Design review of a nanobody against a Bacilli SDR family oxidoreductase

This site asks a binder to cover greasy helix and strand surfaces while also satisfying the polar backbone of nearby loops and accommodating scattered charges. The target is an SDR family NAD(P)-dependent oxidoreductase from Bacilli, possibly just one domain of it, and the binder is a nanobody (VHH). All structures here are computed, and every binding outcome is a judgment of those models, not a measurement.

Target sequence: MNLDLRGKTALVTGSTSGIGKAIAASLAKEGASVIINGRRQEKVNQTIDELKGQFPEAVLQAAPYDLGTEKGCQSLLAAFPDGDI

Starting nanobody: QVQLVETGGGLVQAGGSLRLSCAASGNISGAIILGWFRQAPGKQRELVAAIISRGVLVYADSVKGRFTISRDNTKGSVYLQMNSLKPEDTAVYYCAAQLLDSSGRLYDYWGRGTQVTVSS

Computed backbone of the complex, before any changes:
């Protein structure tokens, strides 16, 4: 049984569009807590709002960090140091 | 540029097995996300299985226990072993990869798709 993400938090890189968004949506649908990542806070917030509209019980967190910079990567690691991602 | 090509699709009877392979024209050993998606006629494309960061495996509930995703880091290939196939697994299956380029931008690559048809 592959419900081992229930009760856990998953970080999905680049999850405001494309492949990342599709994975984030699937995880949210299946009951995982999901961290939404993108470099623009507005797009991250929009994605969270959209997914909450589709899955009202979803637990979603924001990680608006630009992975094209060392500071953004370090901020991500500092904000989410646990290994569930 | 990376191009992804799926192979291994076909017609199979319910209860049967297929193994899908995804070959890349470039190096995907550093991909952040590798996965399989599928799209049945008249439906939206949905996640089937993915390998995300640190080797965490994700499966759709509908395929858990029946499908297995794996990768060969030396060849840069990704596979989907599909067992106990059901007619509702009929779809076009797409390989997908998310890569981070040298400037730190994320890029999505999708394969062309391979048809899997499961007859009852």
């Amino acid at each position: 049984m592959n419900l081992d993400l229930r009760g856990k938090t998953a970080l999905v890189t680049g999850s405001t569009s494309g492949i990342g968004k599709a994975i984030a949506a699937s995880l949210a649908k299946e009951g995982a807590s999901v961290i939404i990542n993108g470099r623009r806070q507005e797009k991250v917030n929009q994605t969270i709002d959209e997914l909450k509209g589709q899955f009202p019980e979803a637990v979603l967190q924001a990680a608006p960090y630009d992975l094209g910079t060392e500071k953004g990567c370090q901020s991500l690691l500092a904000a989410f140091p646990d290994g569930d991602i | 540029q990376v191009q992804l090509v799926e192979t291994g699709g076909g017609l199979v009877q319910a209860g049967g097995s297929l193994r899908l392979s995804c070959a890349a024209s470039g190096n995907i050993s550093g991909a952040i996300i590798l996965g399989w998606f599928r799209q049945a006629p008249g439906k939206q494309r949905e996640l089937v299985a993915a390998i995300i960061s640190r080797g965490v495996l994700v499966y759709a509930d509908s395929v858990k226990g029946r499908f297995t995703i794996s990768r060969d880091n030396t060849k840069g290939s990704v596979y989907l072993q599909m067992n106990s196939l059901k007619p509702e697994d009929t779809a076009v299956y797409y390989c997908a990869a998310q890569l981070l380029d040298s400037s730190g931008r994320l890029y999505d690559y999708w394969g062309r798709g391979t048809q899997v048809t499961v007859s009852s």

Numbering runs sequentially along each chain and follows no antibody scheme. At the start, the binder's framework and CDR loops lie against the target helix bearing Ile19, Ala22, Ile23 and Leu27, while CDR1 and CDR3 meet the target's Thr13. Each candidate carries one binder mutation and is compared with the parent sequence, meaning the best design so far.

Candidate 1. Isoleucine 33 to leucine changes a CDR1 residue that rests on the target's Ile19 and Ile23. The variant shows improved predicted binding and becomes the parent sequence. Leucine touches the same residues, and the binder's Lys64 gains a hydrogen bond to the backbone of target Met1. Shifting the side-chain branch may ease the fit, but the local contacts do not explain the gain.

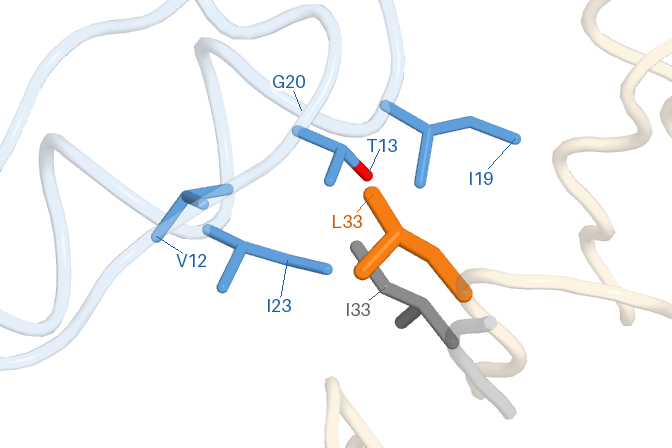
Isoleucine 33 to leucine near target Val12, Ile19 and Ile23, with the old side chain gray, the new one orange and target residues blue. Dashes in these pictures mark polar contacts in a single prediction; the discussion ignores those that don't recur across predictions.

Candidate 2. Arginine 54 to tyrosine replaces a CDR2 residue that touches target Ile85 and hydrogen bonds to the backbone of Gly83. The mutation boosts predicted affinity and is carried forward. The ring meets target Leu11, Leu77 and Ile85, a nonpolar cluster that probably suits it better than a charged group. The binder's Ser53 also reaches Leu11, and its Asp61 engages target Met1 and Asn2, although Leu33 leaves Ile19 and Ile23.

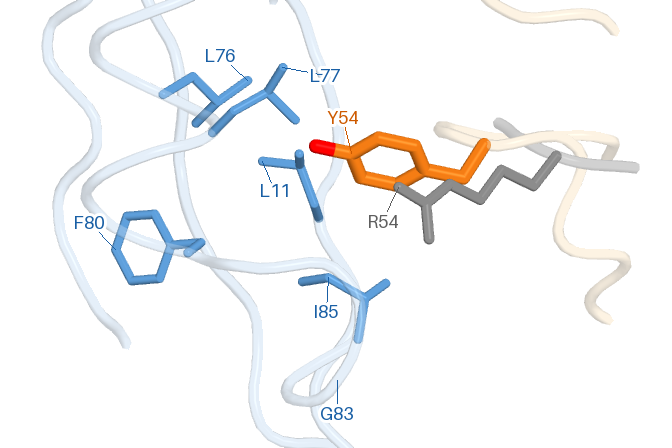
Arginine 54 to tyrosine, with target Leu11, Leu77, Gly83 and Ile85.

Candidate 3. Aspartate 101 to threonine alters a CDR3 residue with no lasting target contact. With this mutation, the predicted verdict is impairment, and the parent sequence stands. Threonine makes no stable contact either. The binder's Leu33 regains target Ile23, but its Gln98 loses a hydrogen bond to target Thr13, so the cost may come indirectly through the shape of CDR3.

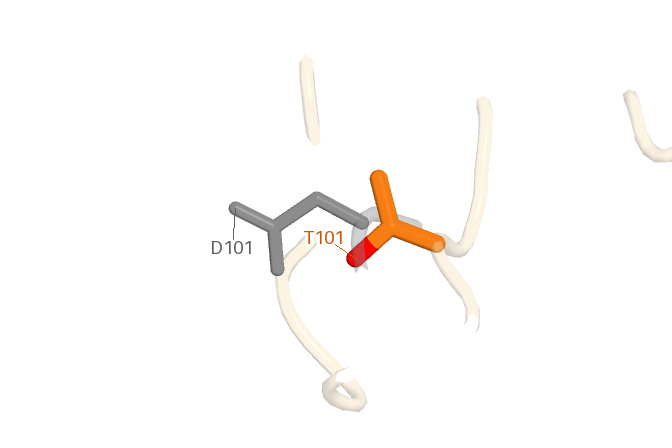
Aspartate 101 to threonine, with no target residue near enough to draw.

Candidate 4. Alanine 96 to tyrosine enlarges a CDR3 residue that sits against target Ile19. The prediction: a far worse binder, which is set aside. The model cannot place the nanobody reliably, so no new contacts can be read. The binder's Phe37 and Trp110 also border Ile19 and probably leave no room for another ring.

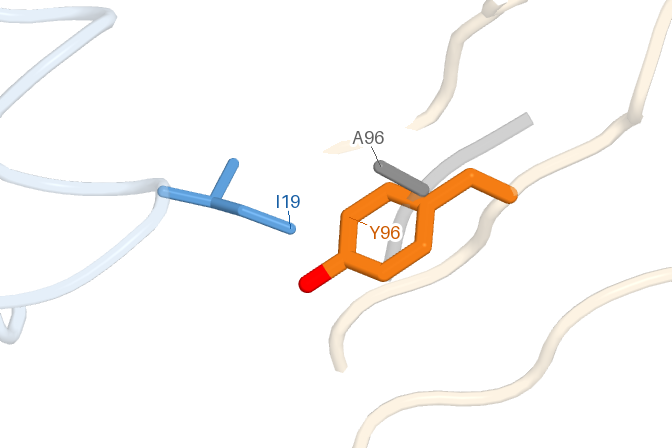
Alanine 96 to tyrosine beside target Ile19.

Candidate 5. Leucine 33 to arginine revisits a CDR1 position that now contacts target Val12. The variant shows greatly reduced predicted binding, so leucine stays. No trustworthy arrangement of the complex emerges. A long, charged side chain is presumably hard to bury on a nonpolar surface that accepts both isoleucine and leucine.

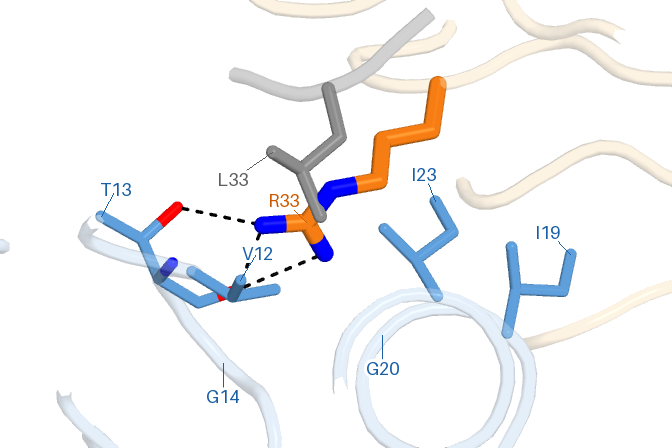
Leucine 33 to arginine, with target Val12, Ile19 and Ile23.

Candidate 6. Isoleucine 32 to tyrosine changes a CDR1 residue that only grazes target Thr13. The mutation greatly boosts predicted affinity and joins the parent sequence. Tyrosine lies against both Thr13 and Leu67 of the target, apparently spanning a gap that isoleucine leaves open. The binder's Tyr54 gains a hydrogen bond to the backbone of target Phe80, while its Asp61 gives up Met1 and Asn2.

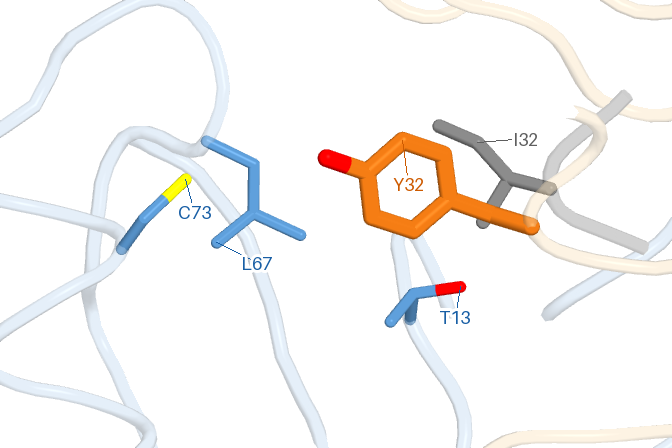
Isoleucine 32 to tyrosine, with target Thr13, Leu67 and Cys73.

Candidate 7. Aspartate 108 to valine replaces a CDR3 residue that touches target Gly18 and Ile19 and hydrogen bonds to the Ile19 backbone. The computed verdict is severe impairment, and aspartate is retained. The binding geometry becomes uncertain. Backbone NH groups at the start of a helix favor an acceptor such as a carboxylate, which valine lacks, and this is the likely cost.

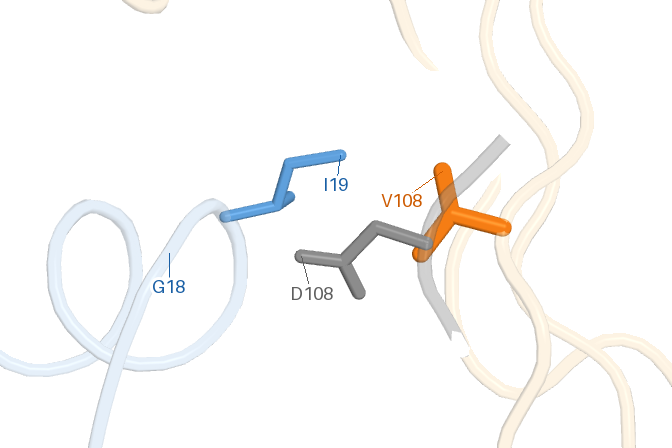
Aspartate 108 to valine beside target Gly18 and Ile19.

Candidate 8. Tyrosine 54 to phenylalanine removes the hydroxyl from a CDR2 residue that contacts target Leu77, Asp82 and Ile85 and hydrogen bonds to the Phe80 backbone. The prediction: a worse binder, so tyrosine stays. Phenylalanine keeps only Ile85, and the binder's Leu100 loses target Leu67. The hydroxyl seems to hold the ring in place against the target.

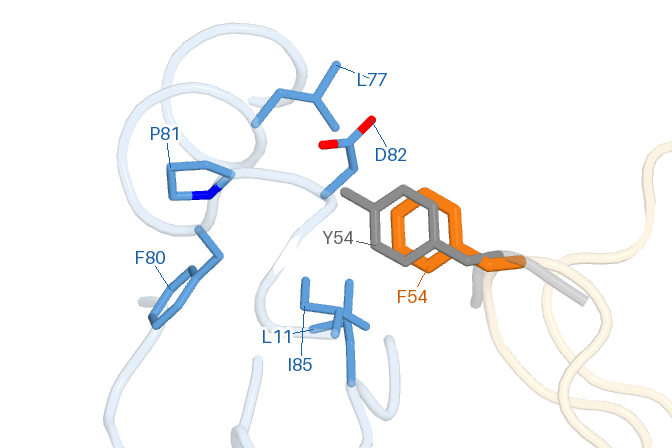
Tyrosine 54 to phenylalanine, with target Leu77, Phe80, Asp82 and Ile85.

Candidate 9. Tyrosine 54 to glutamate puts an acid in place of the same ring, with its Leu77, Phe80, Asp82 and Ile85 contacts. The variant shows sharply reduced predicted binding and is dropped. Glutamate finds no steady partner, the binder's Ser53 loses target Leu11, and its Tyr32 loses Leu67. Salt bridges from binder Asp61 and Lys64 to target Lys29 and Glu30 do not compensate. A negative charge probably fits poorly among nonpolar side chains and near target Asp82.

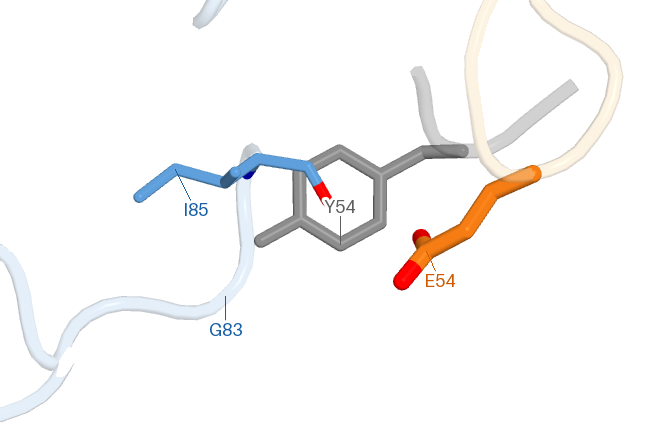
Tyrosine 54 to glutamate near target Gly83 and Ile85, with the old binder superimposed on the new pose.

Candidate 10. Leucine 100 to threonine shortens a CDR3 residue that leans on target Leu67. The mutation compromises predicted affinity and is not kept. Threonine holds no contact, the binder's Tyr32 also loses Leu67, and its Tyr54 loses target Phe80 and Asp82. Leucine's nonpolar reach appears to steady contacts well beyond its own.

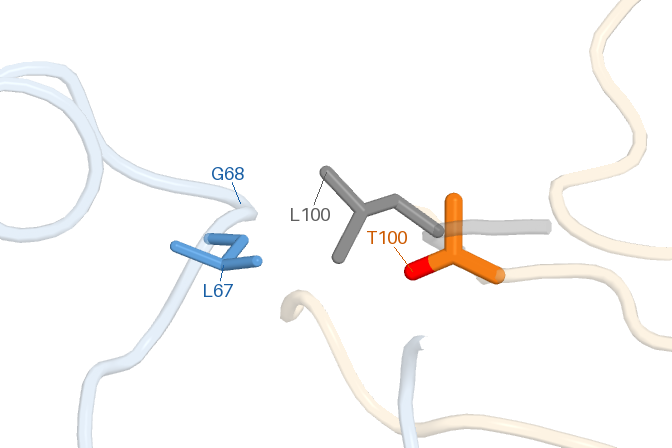
Leucine 100 to threonine beside target Leu67 and Gly68.

Candidate 11. Glutamine 98 to histidine changes a CDR3 residue that hydrogen bonds to the side chain of target Thr13 and the backbone of Thr13 and Gly14. The modelled verdict is severe impairment, leaving the parent sequence unchanged. The complex has no dependable pose. Histidine can also donate and accept hydrogen bonds, but its rigid ring probably cannot match the reach and geometry of the amide.

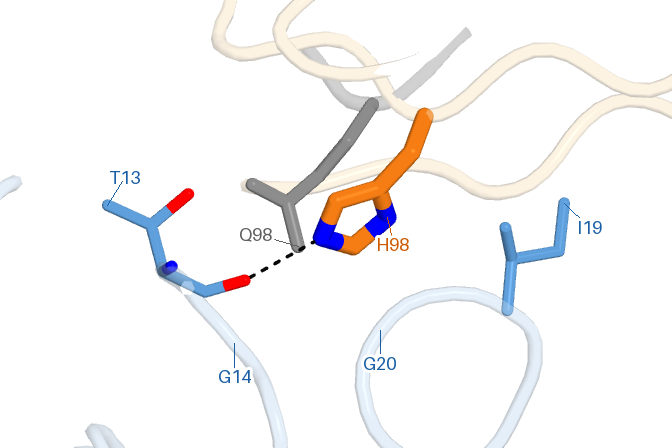
Glutamine 98 to histidine, with target Thr13, Gly14 and Ile19.

Candidate 12. Tyrosine 54 to asparagine substitutes a small amide for the CDR2 ring that contacts target Leu77, Phe80, Asp82 and Ile85. The prediction: a worse binder, and tyrosine remains. Asparagine touches Ile85 and hydrogen bonds to its backbone, and the binder's Lys64 pairs with target Glu30, but Ser53 loses its packing against target Leu11. Taken with phenylalanine, this suggests that the position needs both a ring and a polar tip.

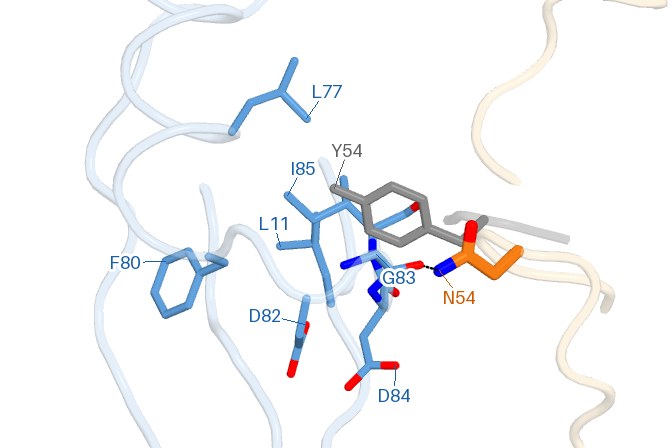
Tyrosine 54 to asparagine, with target Leu11, Leu77, Phe80 and Ile85.

Candidate 13. Leucine 100 to glycine removes the CDR3 side chain that rests on target Leu67. The variant shows greatly reduced predicted binding and is discarded. Glycine makes no lasting contact, and the binder's Tyr32 and Tyr54 suffer the same losses as with threonine. The contacts do not explain the larger penalty, though glycine may also loosen the loop.

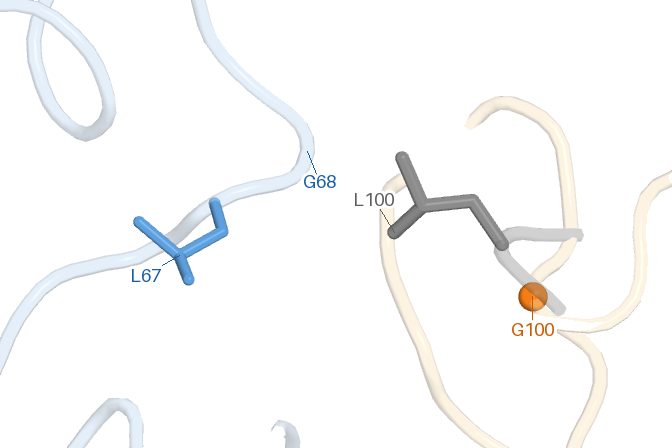
Leucine 100 to glycine beside target Leu67 and Gly68.

Candidate 14. Valine 56 to arginine changes a CDR2 residue that just brushes target Leu5. The mutation boosts predicted affinity and enters the parent sequence. Arginine forms a salt bridge with target Asp82 and hydrogen bonds to the backbone of Asp82 and Ile85, which evidently outweighs the like charge of nearby Lys8. The binder's Ile52 shifts from target Ile23 to Ala10, and its Lys64 meets Asn2.

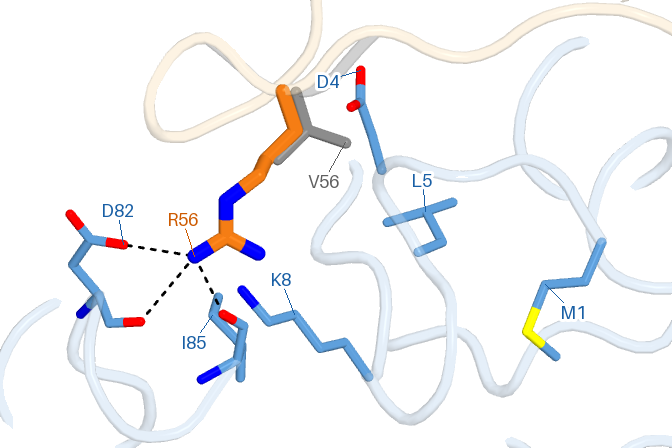
Valine 56 to arginine, with target Leu5, Lys8, Asp82 and Ile85.

Candidate 15. Isoleucine 52 to leucine reshapes a CDR2 residue that contacts target Ala10. The predicted verdict is essentially no change, and isoleucine is kept. Leucine lightly touches target Ala10, Leu11 and Ile23. The binder's Tyr54 takes over Leu11 from Ser53 but loses Leu77, and Arg56 hydrogen bonds to the backbone of target Lys8. These exchanges seem to cancel out.

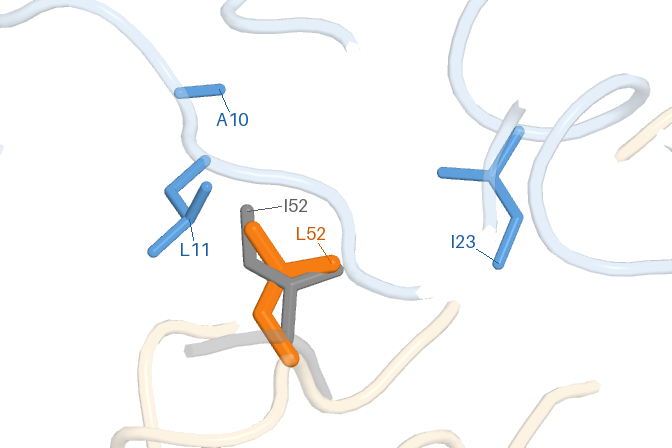
Isoleucine 52 to leucine, with target Ala10, Leu11 and Ile23.

Candidate 16. Tyrosine 59 to glutamine alters a CDR2 residue that skims target Asn2 and Glu30. The prediction: about the same binding, so the parent sequence stands. Glutamine forms a backbone hydrogen bond with Asn2, while the binder's Lys64 loses that residue. The side chain at this edge position probably matters little.

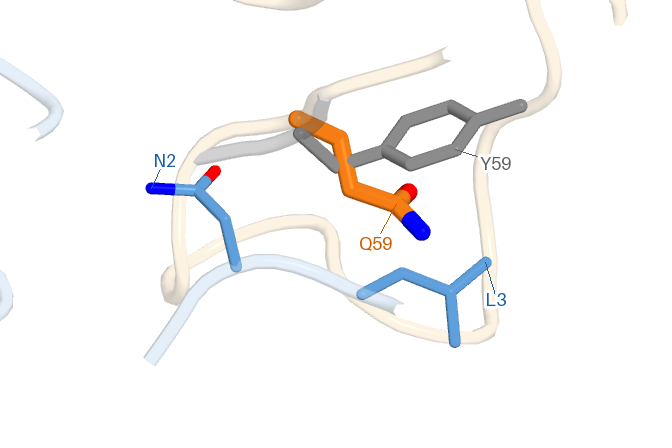
Tyrosine 59 to glutamine beside target Asn2 and Leu3.

The best design is candidate 14, which combines isoleucine 32 to tyrosine, isoleucine 33 to leucine, arginine 54 to tyrosine and valine 56 to arginine. Its interface is modelled with confidence, and it is predicted to bind far better than the starting nanobody.

Final sequence: QVQLVETGGGLVQAGGSLRLSCAASGNISGAYLLGWFRQAPGKQRELVAAIISYGRLVYADSVKGRFTISRDNTKGSVYLQMNSLKPEDTAVYYCAAQLLDSSGRLYDYWGRGTQVTVSS

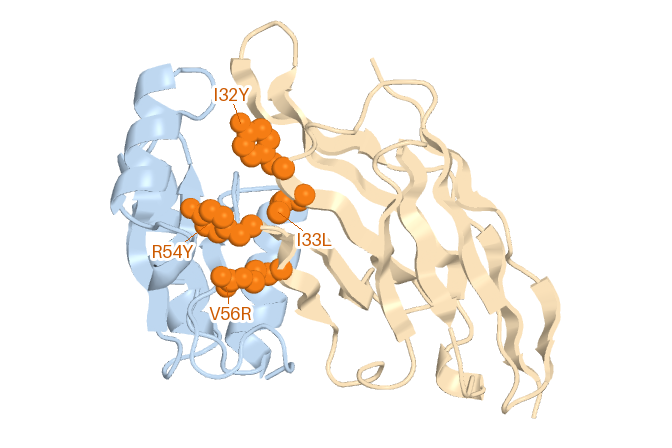
The final complex, with the target pale blue, the binder pale orange and side chains that differ from the start as orange spheres.

The predictions favor a binder that covers the target's Ile19 and Ile23 helix with nonpolar side chains, including a small alanine at 96 and leucine at 33, which also meets target Val12. Binder Phe37, Leu47, Ala50 and Trp110 share this surface, though none is varied here. Alongside it, the models prefer glutamine at 98 for the target's Thr13 and Gly14 loop, and aspartate at 108 for the Ile19 backbone.

Around target Leu67, the favored pair is tyrosine at 32 and leucine at 100. Toward the target's C-terminus, it is tyrosine at 54, offering both a ring and a hydroxyl, and arginine at 56 to pair with Asp82. Positions 52 and 59 tolerate the substitutions tried.

The predictions argue against bulk at 96, arginine at 33, an acid at 54, smaller side chains at 54 or 100, and disturbing the hydrogen bonds at 98 and 108. They also favor keeping the binder's Asp101, even though it has no steady contact with the target.